Mutations in a nanobody designed against a NIPSNAP domain-containing protein

The starting design was a nanobody (VHH) that sat across helices, strands and a loop of a NIPSNAP domain-containing protein from Acidimicrobiia bacterium. All structures and binding outcomes described here were computed, not measured.

Target sequence: MNAQLRIYDIKPGMMEEFAAKVDEELLPIRLDHGFRRSGPWIVEESYQYVWIVHHDGQESFEEVDKRYYADPRRDEMSFNPMDYITRVDARMLTPIQ

Starting nanobody: QVQLQESGGGLVQAGGSLRLSCAASGGSISRLIMAWFRQAPGKAREFAAGISSDGGSTDYEDSVKGRFTISRDNAKNTMYLQMNSLKPEDTAVYYCAAGIPIPGTVDKFRNSEYYWGKGTQVTVSS

Residues are numbered sequentially along each chain, not by an antibody scheme. The binder's CDR3 loop, where all the mutations fell, supplied most of the interface. Its I100 lay against target M82, I85, T86 and R87, and I102 against target V88 and A90. On the helical side, binder N111 hydrogen-bonded to target D65 and E113 formed a salt bridge with target R74, while binder D107 and R110 sat near the like charges of target E62 and K66, respectively. Binder Y114 and Y115 hydrogen-bonded to target N80, M82 and D83, and framework R45 paired with target D75. Each variant was built on and compared with the baseline, the best design up to that point.

Variant 1. Against the starting design, I102R/D107W was predicted to be a far poorer binder. I102 had covered the nonpolar target residues V88 and A90, and D107 had been near target E62. The variant could not be placed reliably, so its contacts are unknown. A charge on the nonpolar patch or the bulk of tryptophan could have been responsible.

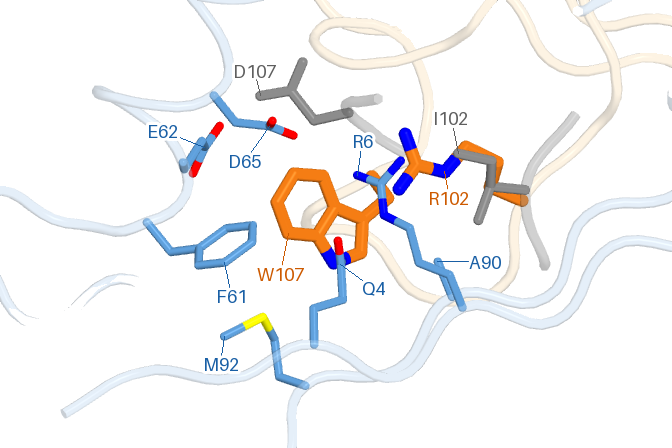
I102R/D107W near target R6, E62 and A90, with old side chains in gray, new ones in orange and target residues in blue. In every panel, a dashed line is a polar contact in that particular model; only those that persist from model to model count as bonds in the text.

Variant 2. With G99N/Y114N installed, the modelled binder was greatly inferior. G99 had only grazed target M82, and Y114 had hydrogen-bonded to target N80 through the backbone. No dependable pose emerged. Replacing glycine may have crowded or strained the loop, although loss of the tyrosine ring could also have contributed.

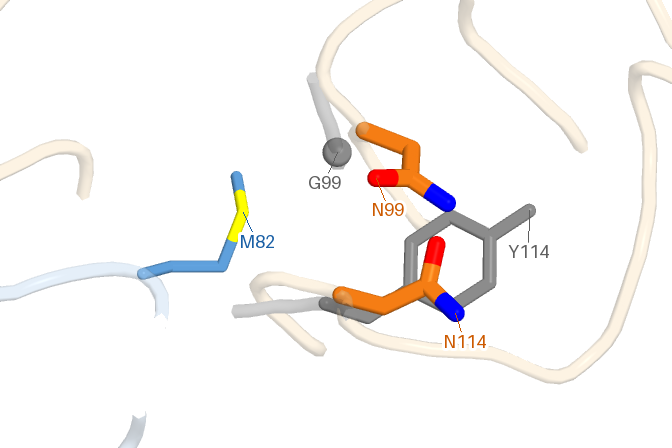
G99N/Y114N, shown with target M82.

Variant 3. N111R/S112N gave better predicted binding. N111 had hydrogen-bonded to target D65 and rested against Y69. R111 formed a salt bridge with D65 and lay along target E62, K66 and Y69, a good fit for a long cation on a partly acidic helix. Position 112 only brushed Y69 before and after. Binder D107 also gained a salt bridge with target K66, though it now approached the like charge of E63. The contacts pointed to arginine, but it was not tested alone. Both mutations entered the baseline.

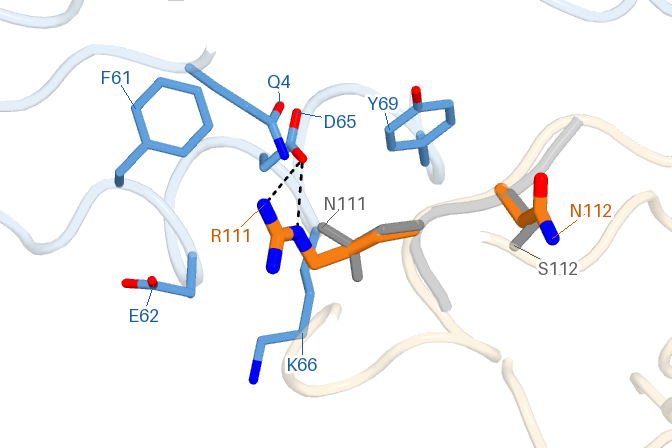
N111R/S112N beside target E62, D65, K66 and Y69.

Variant 4. R111Y/E113W was predicted to leave the binder much poorer than the baseline. The pair removed two salt bridges, from R111 to target D65 and from E113 to target R74, and the resulting pose was uncertain. Large neutral rings were probably ill suited to these charged partners.

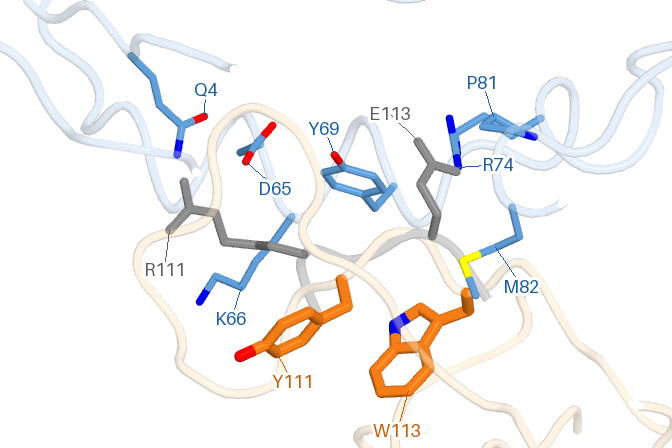
R111Y/E113W superimposed on the baseline pose, with target D65, Y69, R74 and M82.

Variant 5. With N112Q/E113Y in place, predicted binding was far inferior, and the model settled on no trustworthy pose. N112 had scarcely met target Y69, whereas E113 had paired with target R74 and lain against P81 and M82. Losing that acid was the likelier cause, though the glutamine could not be excluded.

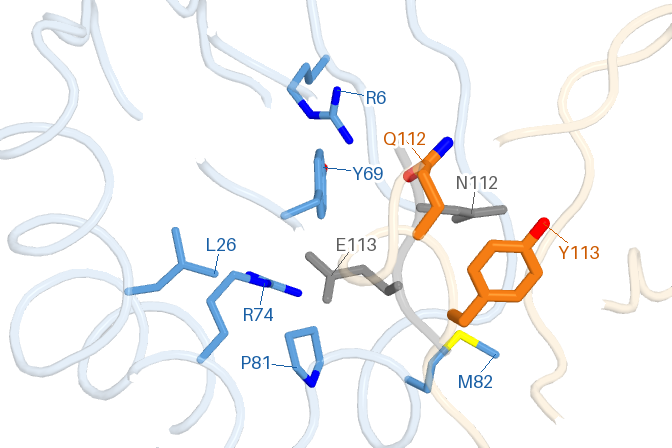
N112Q/E113Y superimposed on the baseline pose, with target Y69, R74, P81 and M82.

Variant 6. I100K/D107K yielded a much worse binder in the prediction. I100 had nestled against target M82, I85 and T86, and D107 had paired with target K66. The new pose was unreliable, but both lysines were plausibly unfavorable: one brought charge to a largely nonpolar patch, and the other replaced an attraction to K66 with a potential repulsion.

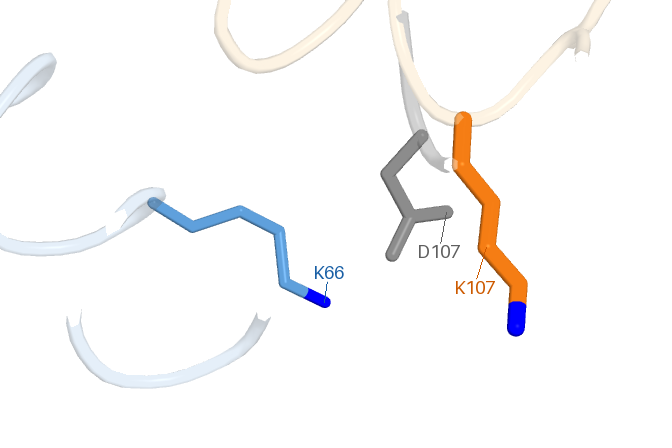
D107K superimposed on the baseline pose, with target K66.

Variant 7. Against the baseline, I100L/V106K was predicted to be a better binder. L100 retained isoleucine's contacts with target M82, I85 and T86 and also reached V88. K106, like the valine before it, lay against target E62, without a salt bridge. Either a better nonpolar fit or a positive charge near the acidic helix could have helped. Both mutations were carried forward.

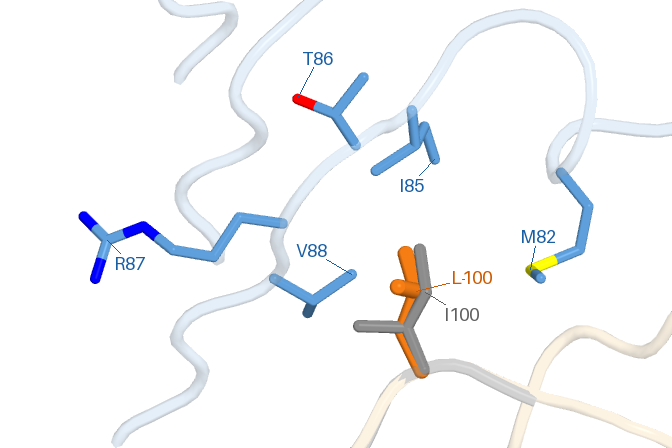
I100L against target M82, I85, T86 and V88.

Variant 8. With T105M/Y115S installed, the binder was roughly equivalent in computed binding. T105 had grazed target A90, and M105 added only glancing contact with target Q4 and R6. S115 lost the tyrosine's hydrogen bonds to the target M82 backbone and D83, and merely skimmed N80 and M82. Those bonds were apparently dispensable, unless the methionine compensated. The baseline was retained.

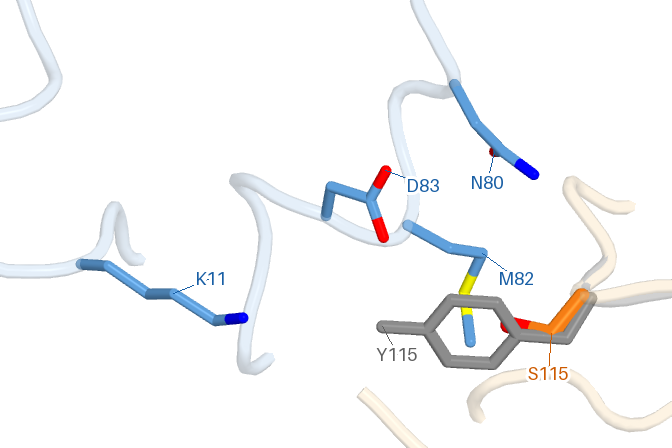
Y115S near target N80, M82 and D83.

Variant 9. T105V/E113D gave far worse predicted binding, with no credible pose. T105 had made little contact with target A90, and aspartate preserved the charge with which E113 had engaged target R74, although on a shorter side chain. The earlier contacts did not explain so large a loss from two conservative mutations.

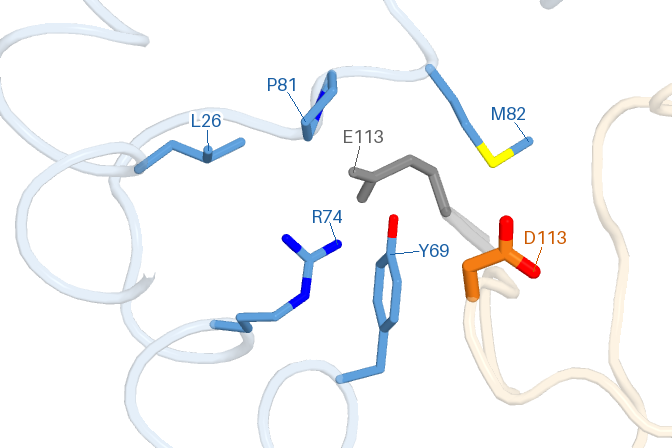
E113D near target R74, P81 and M82.

Variant 10. I102L/P103S was predicted to leave the binder poorer. L102 kept contact with target V88 but lost A90. Where proline had only brushed those two residues, S103 made backbone-to-backbone hydrogen bonds with both, plus a hydrogen bond to target D89. Binder T105 also bonded to the A90 backbone, but K106 left target E62. The added bonds may not have repaid the lost packing and the rigidity of proline.

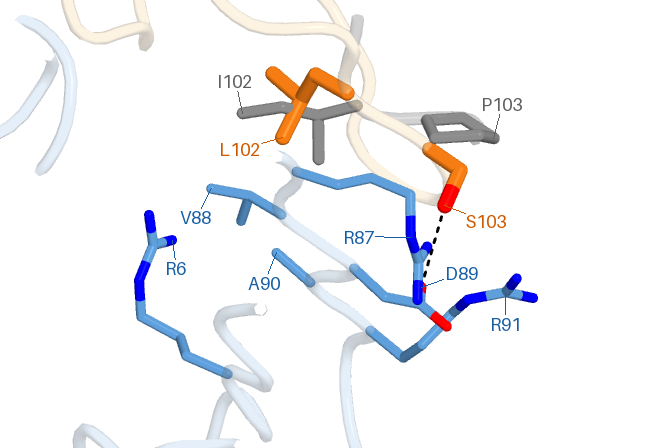
I102L/P103S along target V88, D89 and A90.

Variant 11. With R111N/Y114N installed, the modelled binder was inferior. N111 still touched target D65 and Y69 but lost the salt bridge and the reach to E62 and K66. Binder K106 and D107 also lost their packing against that helix. N114 preserved the backbone hydrogen bond to target N80, so the contacts mainly implicated the loss of arginine.

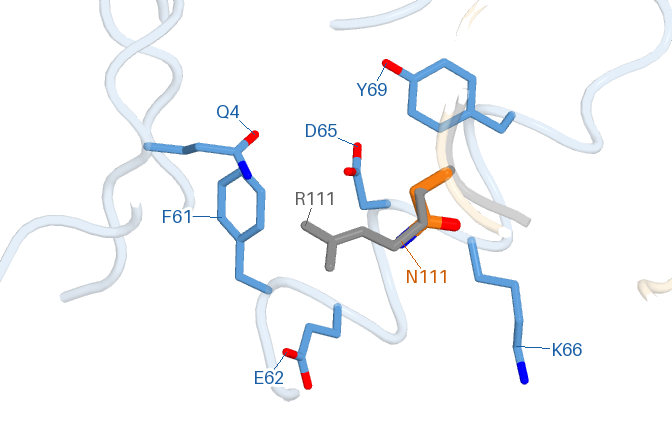
R111N beside target E62, D65, K66 and Y69.

Variant 12. I102W/R111K produced much worse computed binding. W102 kept target V88 and A90 and extended to R6. K111 remained against target D65, K66 and Y69 but, despite its charge, lost the D65 salt bridge and the E62 contact, and binder K106 and D107 again packed less against the helix. Lysine may have been a poor substitute for arginine's broad guanidinium group, or tryptophan may have displaced the loop.

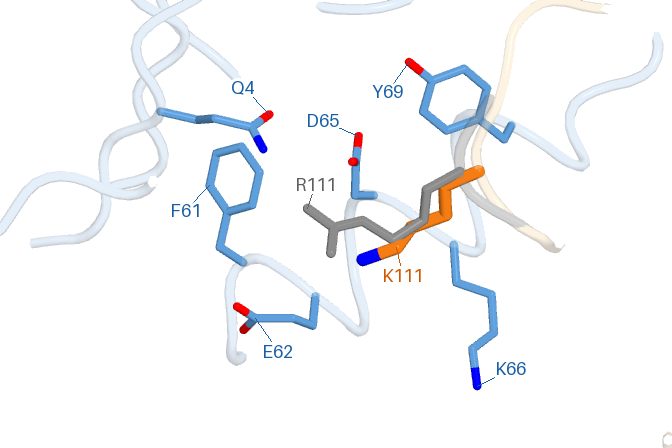
R111K beside target E62, D65, K66 and Y69.

Variant 13. Against the baseline, R110N/Y115R was predicted to leave binding about unchanged. N110 still rested on target K66. R115 exchanged the tyrosine's hydrogen bonds and M82 contact for a salt bridge with target D83 and contact with N80, while binder L100 and E113 lost their packing against M82. Gains and losses may have cancelled, and neither mutation was kept.

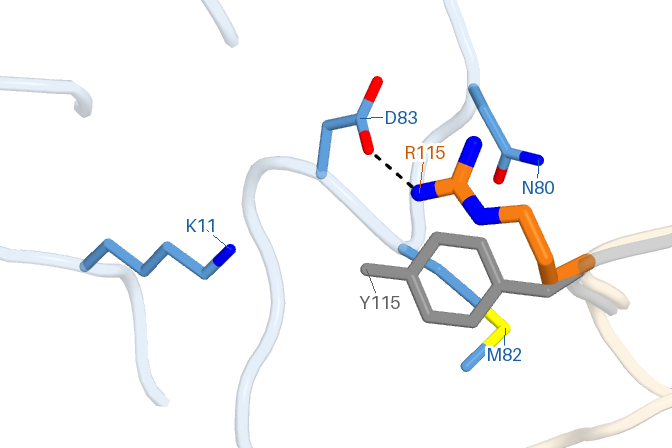
Y115R near target N80, M82 and D83.

Variant 14. With I102M/D107Y in place, predicted binding was greatly inferior. M102 touched target V88 but no longer A90. Y107 gave up the salt bridge with target K66 and instead lay against E62 and hydrogen-bonded to it. Binder K106 lost E62, and R110 and R111 both lost K66, suggesting a weakened hold on the helix as well as the strand.

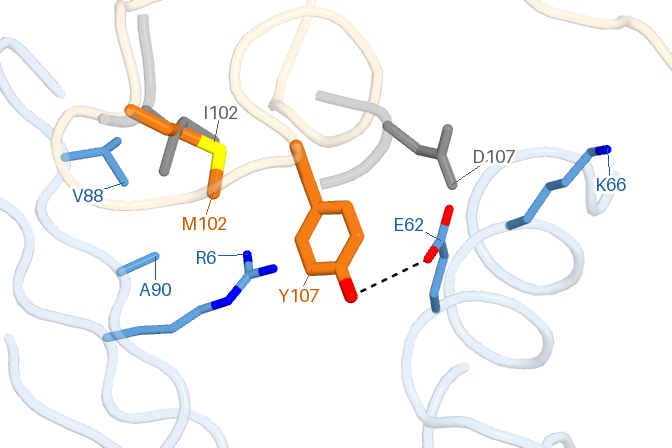
I102M/D107Y with target E62, K66, V88 and A90.

Variant 15. K108I/E113D gave a better predicted binder, and both mutations joined the baseline. Position 108 made no persistent target contact as either residue. D113 kept the salt bridge with target R74 and the contacts with P81 and M82. The contacts therefore did not explain the gain, which may have reflected loop conformation. Because E113D also appeared in variant 9, the loss there probably involved T105V or the particular combination.

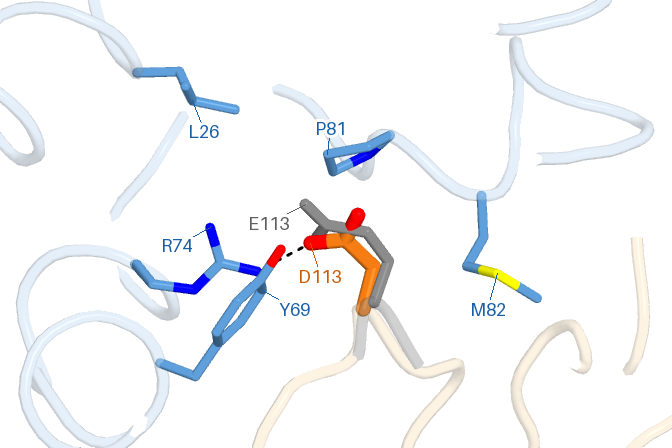
E113D with target R74, P81 and M82.

Variant 16. L100F/Y115G was predicted to leave the binder far poorer, with no well-defined pose. L100 had fitted against target M82, I85 and T86, and Y115 had bonded to target M82 and D83. Since serine and arginine had been tolerated at 115, the likely causes were an oversized ring at 100 or excess flexibility from glycine.

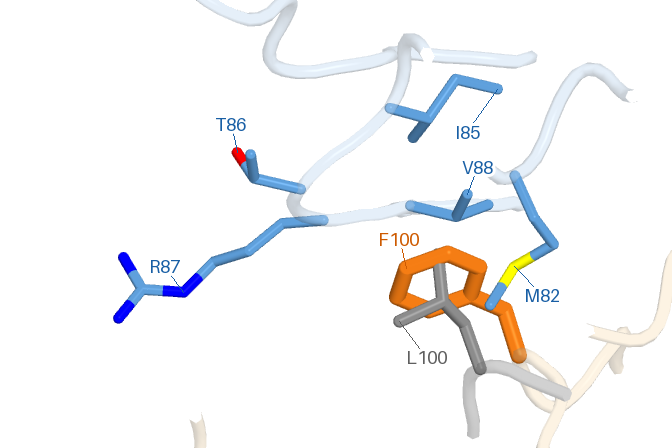
L100F beside target M82, I85, T86 and V88.

The best design overall was variant 15, which carried I100L/V106K/K108I/N111R/S112N/E113D. It had a confidently modelled interface and was predicted to bind far better than the starting design.

Final nanobody: QVQLQESGGGLVQAGGSLRLSCAASGGSISRLIMAWFRQAPGKAREFAAGISSDGGSTDYEDSVKGRFTISRDNAKNTMYLQMNSLKPEDTAVYYCAAGLPIPGTKDIFRRNDYYWGKGTQVTVSS

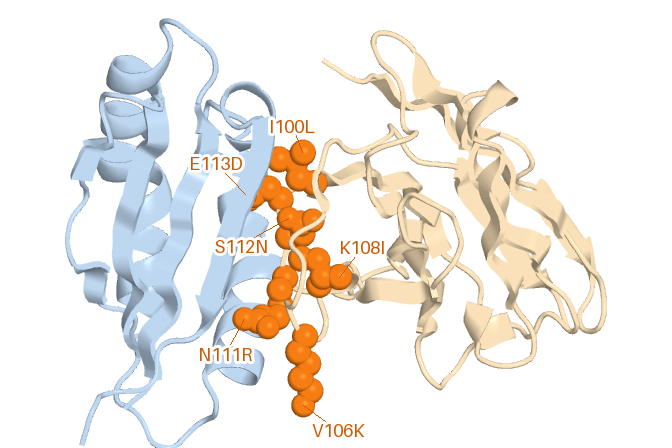
The final complex, with the target in pale blue, the binder in pale orange and side chains that differ from the start as orange spheres.

Because mutations came in pairs, the preferences at single positions are inferences. On the nonpolar side, the predictions favored a medium aliphatic residue at binder position 100, against target M82, I85 and T86, and isoleucine at 102, spanning target V88 and A90. On the helical side they favored complementary charges: arginine at 111 for target D65, aspartate at 107 for K66, and an acid at 113 for R74, with lysine at 106 accommodated beside E62. Binder R45 with target D75 and the Y114 backbone with target N80 were present in both the first and final designs, and framework Q1 added a hydrogen bond to target D83. Positions 110 and 115 appeared more tolerant. The predictions disfavored variants with a charge or aromatic ring at 100 or 102, an aromatic at 107, 111 or 113, lysine at 107, or any tested replacement of R111, as well as those that altered G99 or P103.